The starting design is a minibinder that lays a loop, helices and strands against a largely helical face of its target, a STAS domain-containing protein from Xanthomonadaceae.

Target sequence: MDTVTLQSDLGIESSAGLKDMLATHVAVDAPLAVDGAGVQRVHTASLQVLAAWWQARTLHARETRWAEIGEPLRAAVRTLGLDSALAITDAPAHPTSPMERTP

Starting binder sequence: MKFKIVEKLEKLPLSFENVAWLVENYEEAKEFSEIAKEVFEEQLGVPKSYIEAVLIWKDGDNYYARLVKKDGTRGDYRLKKQ

Co-folded model of the target and the binder:
Amino acid sequence: MDTVTLQSDLGIESSAGLKDMLATHVAVDAPLAVDGAGVQRVHTASLQVLAAWWQARTLHARETRWAEIGEPLRAAVRTLGLDSALAITDAPAHPTSPMERTP
Amino acid sequence: MKFKIVEKLEKLPLSFENVAWLVENYEEAKEFSEIAKEVFEEQLGVPKSYIEAVLIWKDGDNYYARLVKKDGTRGDYRLKKQ
């Protein structure tokens, strides 16, 4: 399985490079794994690029999954409401069963 | 320059083609992000201090924004330049 590795700094200045890199993979029929563990900083523009790319692959039934996400990236995705677009669940222990989510 | 909310959307229309504006026109996108915050405050009554984030994009003359509030609630809107 081919892996797409996200760079550590996905700031606004990196968003065009991210788009160009992801464009080379958008039509790859083989499953792709995305490694986001190294991401330390991410701008909303870069997340929009990633989400749009992921949805384009899903629209054409191309499998994309996370190898790893990393907490900085996961937090940003959650904040922007892009969890579903990026197939990320905030893995609370049991969201559909009794869970200890207490104030 | 003045924008107006003209529609509340059921979901934000994301596409890989439409994200190009955001990355190719950074200065315009940055300016629109600030304009969208002003519009949300003026037309929806959401103080800027309660805005957690704004997602933005453009398709032709159609501008779109997602409002993310600090309580986690969200809304998607189409904005039009007046």
């Amino acid at each position: 399985m081919d892996t797409v590795t996200l760079q550590s700094d996905l700031g606004i200045e990196s968003s065009a490079g991210l788009k160009d890199m992801l464009a080379t993979h958008v039509a790859v029929d083989a499953p792709l794994a995305v490694d986001g563990a190294g991401v330390q900083r991410v701008h909303t523009a870069s997340l929009q690029v990633l989400a749009a790319w992921w949805q384009a692959r899903t629209l054409h039934a191309r499998e994309t999954r996370w190898a790893e996400i990393g907490e900085p990236l996961r937090a940003a995705v959650r904040t922007l409401g892009l969890d579903s677009a990026l197939a990320i669940t905030d893995a609370p222990a049991h969201p559909t069963s009794p869970m200890e989510r207490t104030p | 320059m003045k924008f107006k909310i003209v529609e509340k959307l059921e979901k934000l229309p994301l596409s890989f083609e439409n994200v190009a504006w955001l990355v190719e026109n950074y200065e315009e996108a940055k300016e629109f992000s600030e304009i969208a915050k002003e519009v949300f405050e003026e037309q929806l009554g959401v103080p800027k201090s309660y805005i957690e984030a704004v997602l933005i994009w453009k398709d032709g003359d159609n501008y779109y924004a997602r409002l993310v509030k600090k309580d986690g609630t969200r809304g998607d809107y189409r904005l039009k330049k007046q």

All structures and outcomes here are model predictions, and experiments might tell a different story.

The binder's loop residue F16 nestles among target K19, L22, A23, A52 and W53. From the binder's first helix, V19 and L22 lean on the target helix bearing Q48, while V23 covers target S15, A16 and K19. Binder Y26 rests on target I12. On the binder's second strand, L55 meets target Q48, L80 and L82, and I56 forms a backbone hydrogen bond with Q48. Binder R66 hydrogen-bonds to the backbone of target L80 and G81.

Each round mutates the binder and compares the result with the best design so far.

Does V68H make this binder stickier to the target? No, it is predicted to be far less sticky. The valine, on the third strand, grazes target T79 and L80, whereas the histidine variant has no reliable docked position. A larger, polar ring may be hard to accommodate beside that leucine.

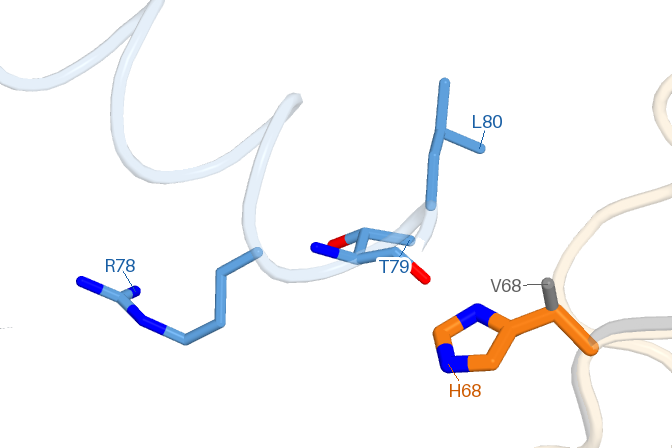
V68H, overlaid on the earlier design's pose near target R78, T79 and L80, with the old side chain gray, the new one orange and target residues blue. Here and below, any dashes link polar atoms that lie close in one sampled model; the text follows the consensus of the predictions, so the two can differ.

In what direction, if any, would A53N move binding? In none; predicted binding stays about level. On the second strand, asparagine presses against target L80, which alanine only brushes, and binder L14 settles onto target A51 and A52. The extra contact brings no clear benefit, so the starting design stays.

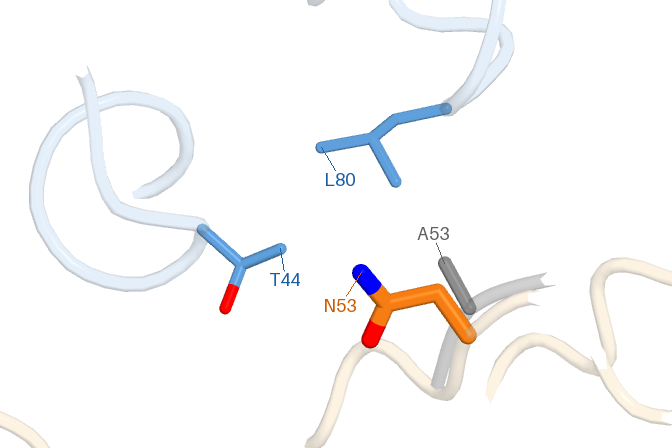
A53N beside target T44 and L80.

Might the A20G/Y26F/I56V/V68E variant be expected to bind more poorly? Yes, poorer binding is expected. No dependable pose emerges, so the fate of the binder's Y26 contact with target I12 is unknown. Glycine can loosen a helix, and glutamate puts a charge near target L80, but neither can be singled out.

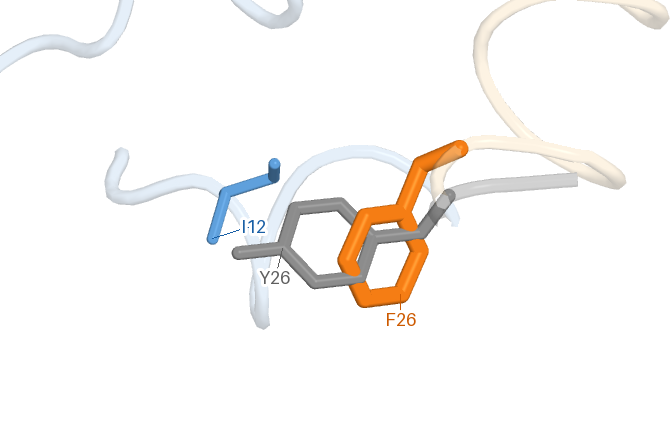
Y26F with target I12.

Does L14M make the binder stickier? Yes, the prediction is stickier, and M14 is carried forward. Leucine in this loop skims target A51 and Q55; methionine does the same and also reaches L82. Such light contacts explain little, though an unbranched, flexible side chain may fit this surface more easily.

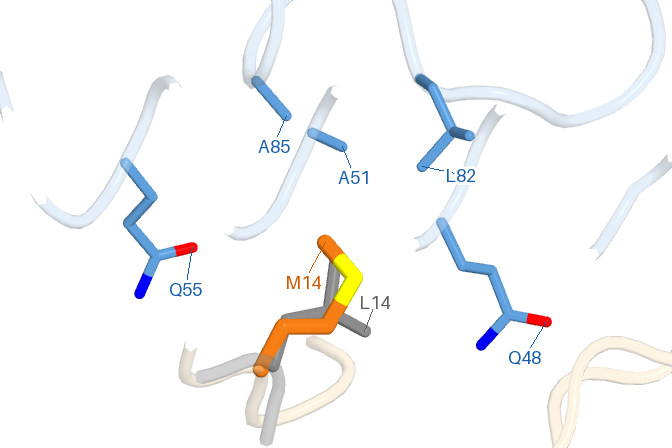
L14M among target Q48, A51, Q55 and L82.

Which way, if at all, would L12F/E24D/I56V/V68I move binding? Upward, by prediction, and all four mutations are kept. Binder I68 now packs against target L80, where valine only grazed T79, and binder F12 gains a light touch on target Q48. Binder V56 preserves the backbone bond to Q48, while D24 gives up glutamate's salt bridge to target K19. Better hydrophobic cover of L80 is a plausible cause, though not an isolated one.

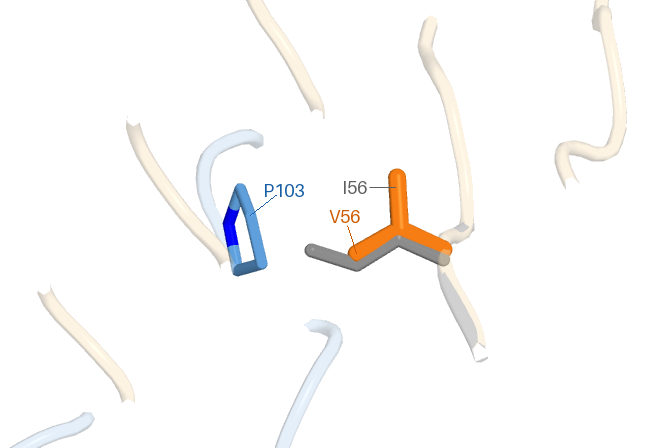
I56V with target P103.

Might F16W/L22H/V23Q/Y26M be expected to weaken binding? Yes, much poorer binding is expected. Binder W16 keeps phenylalanine's partners and adds target A56, and M26 still meets target I12. But binder H22 trades packing on target Q48 for a hydrogen bond, and Q23 loses target S15. Binder E52 also loses the salt bridge that the best design so far makes with R101 in the target's tail. Polar residues on the first helix's contact face may be costly.

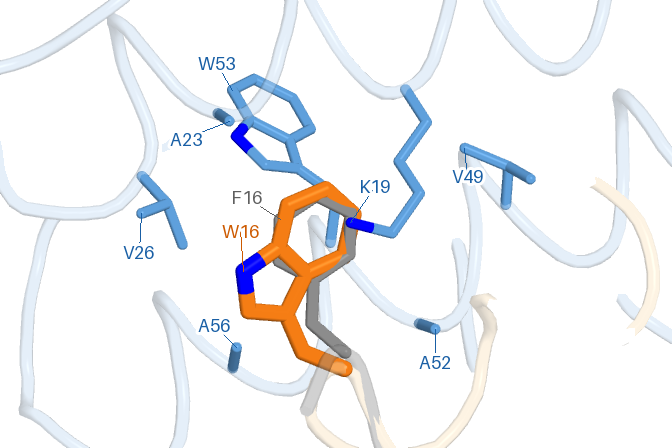
F16W amid target K19, A23, V26, A52, W53 and A56.

Does L22N/D24E/E52K/I68K make the binder stickier? No, it is modelled as far less sticky. Binder N22 hydrogen-bonds to target Q48 but no longer packs there or on A45. Binder K68 leaves target L80 for the backbone of R78, K52 loses target R101, and E24 has no lasting partner. The new hydrogen bonds seem a poor exchange for hydrophobic packing and a charge pair.

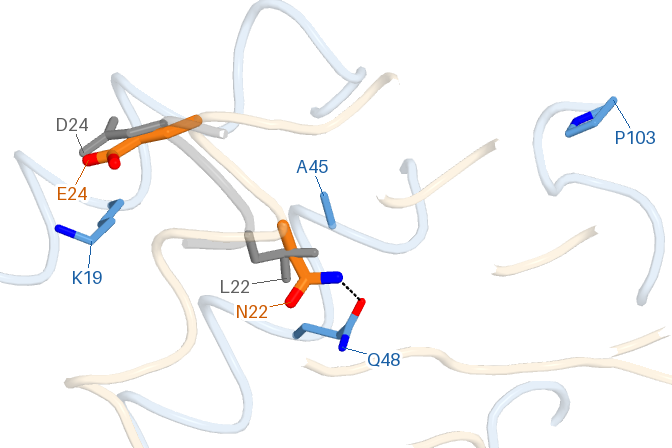
L22N and D24E with target K19, A45 and Q48.

In what direction, if any, would A29I/L55W shift binding? Sharply downward in the prediction. Binder position 29 stays clear of the target. Binder W55 retains target T44, Q48 and L80, adding L82 and a hydrogen bond to the L80 backbone. Meanwhile binder M14 comes off target Q48 and binder L22 off target A45, suggesting that the bulky ring displaces other parts of the interface.

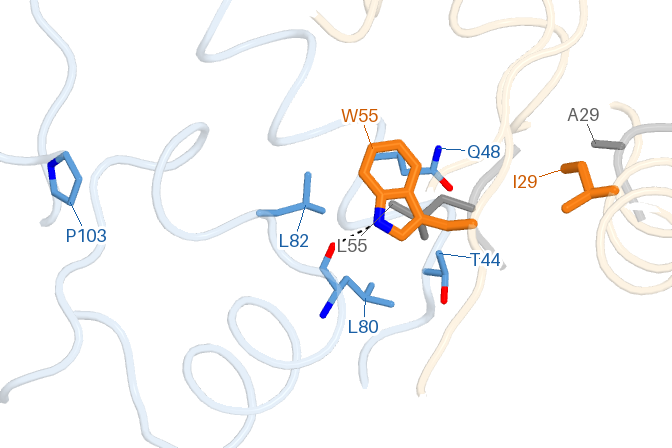
L55W and A29I with target T44, Q48, L80 and L82.

Might the L22G/S33D/E52D/L55I variant be expected to bind more poorly? Yes, it should bind far worse. Glycine strips away the binder's packing on target A45 and Q48 at position 22, and the shorter D52 loses target R101, only brushing T79. Binder I55 keeps leucine's partners, and position 33 remains out of contact. The gap left on the first helix is a likely contributor.

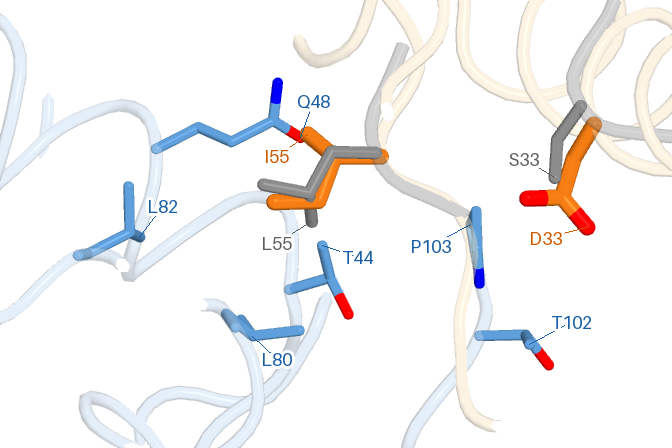
L55I and S33D with target T44, Q48, L80 and L82.

Does L22Y/N25L/I68L/R74L give a stickier binder? No, a far less sticky one is predicted. Binder Y22 keeps target A45 and Q48 and adds a hydrogen bond to the latter, L68 still covers target L80, and position 25 touches nothing steadily. However, binder L74 loses arginine's contact with target G81, binder M14 leaves target Q48, and binder L55 leaves target T44. The blame cannot be divided among the mutations.

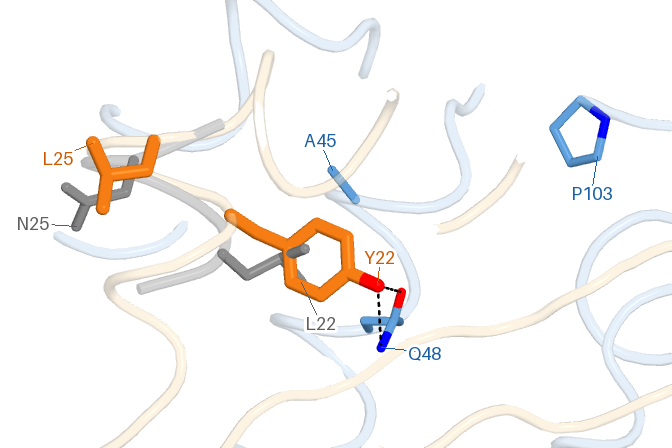
L22Y and N25L with target A45 and Q48.

Which way, if at all, would M14A move binding? Steeply downward, as computed. In the best design so far, the methionine lies against target Q48 and A51, whereas alanine merely skims Q55. Nearby, binder F16 loses target K19 and L22, although binder F12 and V19 pick up contacts. This lone mutation suggests that a long side chain here helps seat the whole loop.

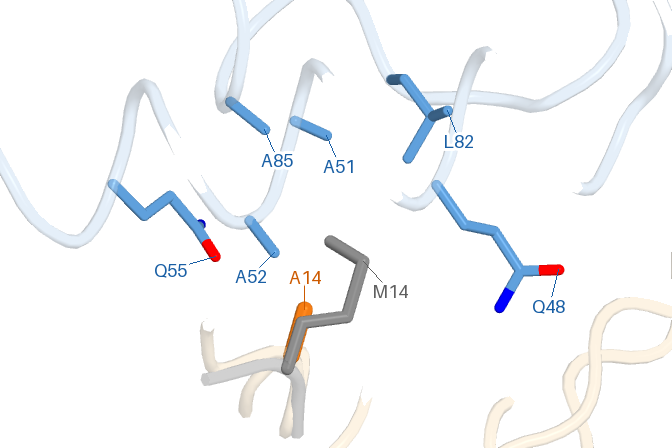
M14A among target Q48, A51, A52, Q55 and L82.

Might Y26N/E52A/V56F/R66T be expected to weaken binding? Yes, far poorer binding is expected. The replaced binder residues engage target I12, R101, Q48 and the L80 and G81 backbone, and the variant yields no trustworthy pose. With so many attachment points altered together, the cause stays open.

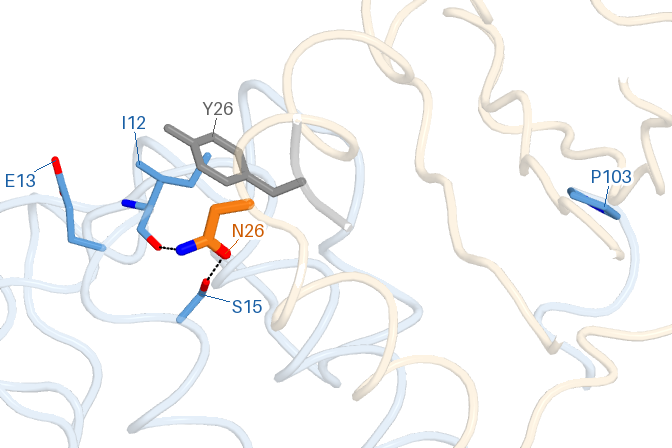
Y26N near target I12, E13 and S15.

Does S33F/E52I make the binder stickier? No, less sticky, according to the prediction. Binder position 33 has no steady partner either way. Binder I52 cannot reproduce glutamate's salt bridge and backbone hydrogen bond with target R101, and only grazes T79. That loss may matter, but so may a phenylalanine left without target contact.

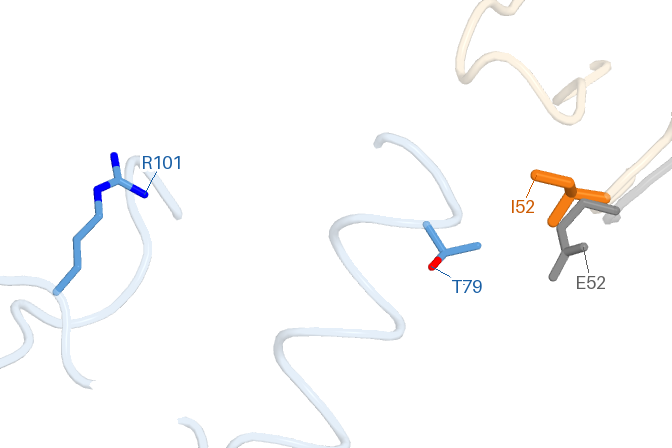
E52I with target T79 and R101.

In what direction, if any, would L22I/K30M move binding? Well downward, by prediction. Binder I22 holds target Q48 but loses A45, and M30 drops lysine's faint touch on target P103. Binder M14 and V23 also slip from target A51 and S15, respectively. Isoleucine is as greasy as leucine, so its branching next to the backbone may be at fault, if M30 is not.

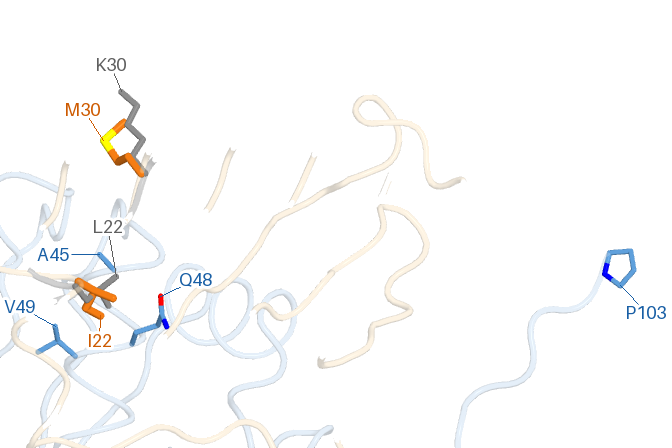
L22I and K30M with target A45, Q48, V49 and P103.

Might the L55Q/R74V variant be expected to bind more poorly? Yes, it should bind much more poorly. Binder Q55 keeps target T44 and Q48 but lets go of L80, and V74 hardly reaches target G81, where arginine packs. Binder E52 loses target R101 too. A polar amide probably makes a worse neighbor for L80 than leucine does.

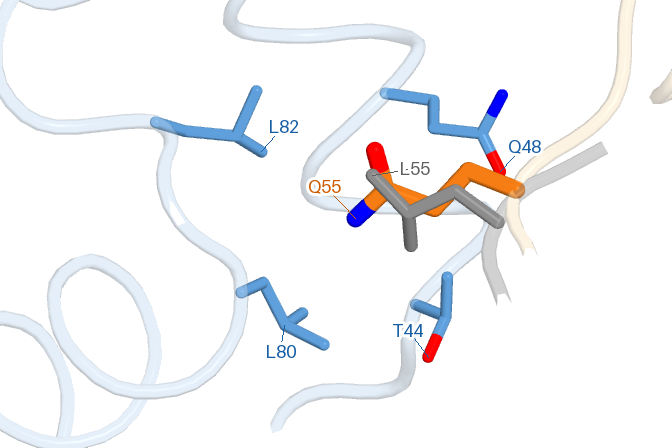
L55Q among target T44, Q48, L80 and L82.

Does N25Y/V54I make the binder stickier? Yes, it is predicted to be stickier, and both mutations are kept. Neither position makes steady contact with the target, before or after. Binder D24 gains a salt bridge to target K19, while binder M14 loses target A51 and binder E52 loses target R101, so that tail contact appears dispensable. The contacts do not fully explain the gain, which may arise within the binder's own fold.

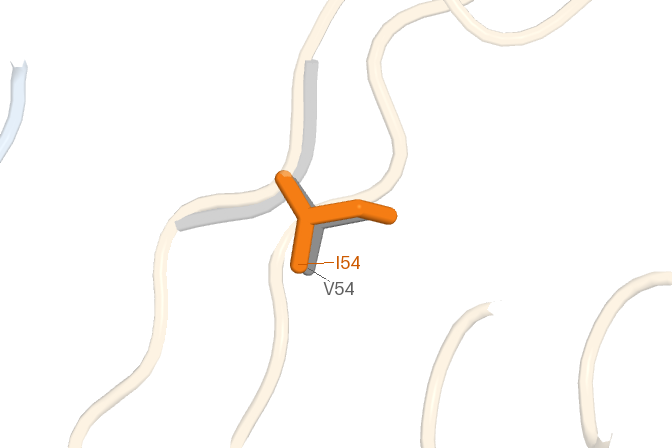
V54I, with no target residue close enough to be drawn.

Which way, if at all, would M14I/Y26N/E52K/R74L move binding? Strongly downward, as modelled. Binder Y26 by now packs on target I12 and H43 and hydrogen-bonds to H43, whereas asparagine just brushes I12. Binder I14 shifts from target Q48 to A51 and A52, L74 scarcely meets target G81, and binder L22 loses target A45. Binder K52 gains packing on target T79, apparently too little to compensate.

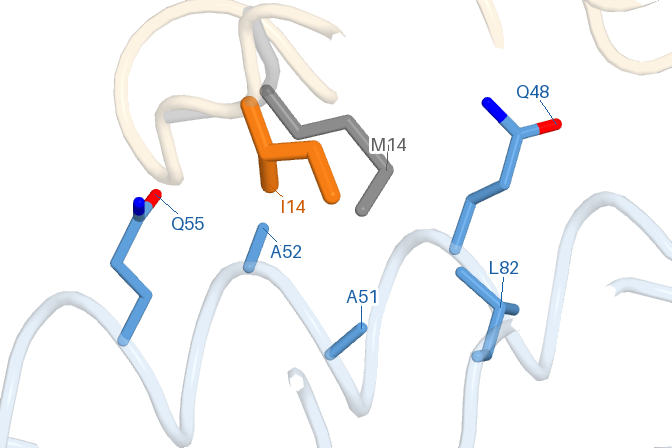
M14I among target Q48, A51, A52, Q55 and L82.

The best design overall carries L12F/L14M/E24D/N25Y/V54I/I56V/V68I. It is predicted to bind far better than the start, with a confidently modelled interface.

Final binder sequence: MKFKIVEKLEKFPMSFENVAWLVDYYEEAKEFSEIAKEVFEEQLGVPKSYIEAILVWKDGDNYYARLIKKDGTRGDYRLKKQ

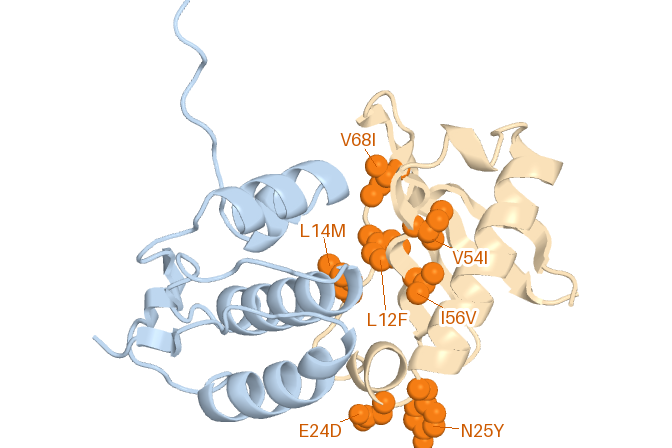
The final complex, with the target pale blue, the binder pale orange and side chains that differ from the start as orange spheres.

The predictions favor closely fitted hydrophobic side chains around target Q48: methionine at binder position 14, the best-isolated preference, and leucine at 22 and 55, with a backbone hydrogen bond from 56. They also favor keeping binder F16 in the pocket by target W53, valines at 19 and 23 near target K19, and binder D24 paired with that lysine. At one edge, binder Y26 offers a ring and a hydrogen bond to the target's I12 and H43 patch. At the other, binder I68 and R66 and R74 address target L80 and G81 through packing and backbone hydrogen bonds.

The predictions argue against shrinking binder position 14 to alanine or putting histidine at 68. Less certainly, because the mutations came in groups, they discourage polar or oversized replacements at 22 and 55, a charge at 68, and the loss of Y26 or R74. Against this target, an added hydrogen bond seems a poor bargain when it disturbs the surrounding packing.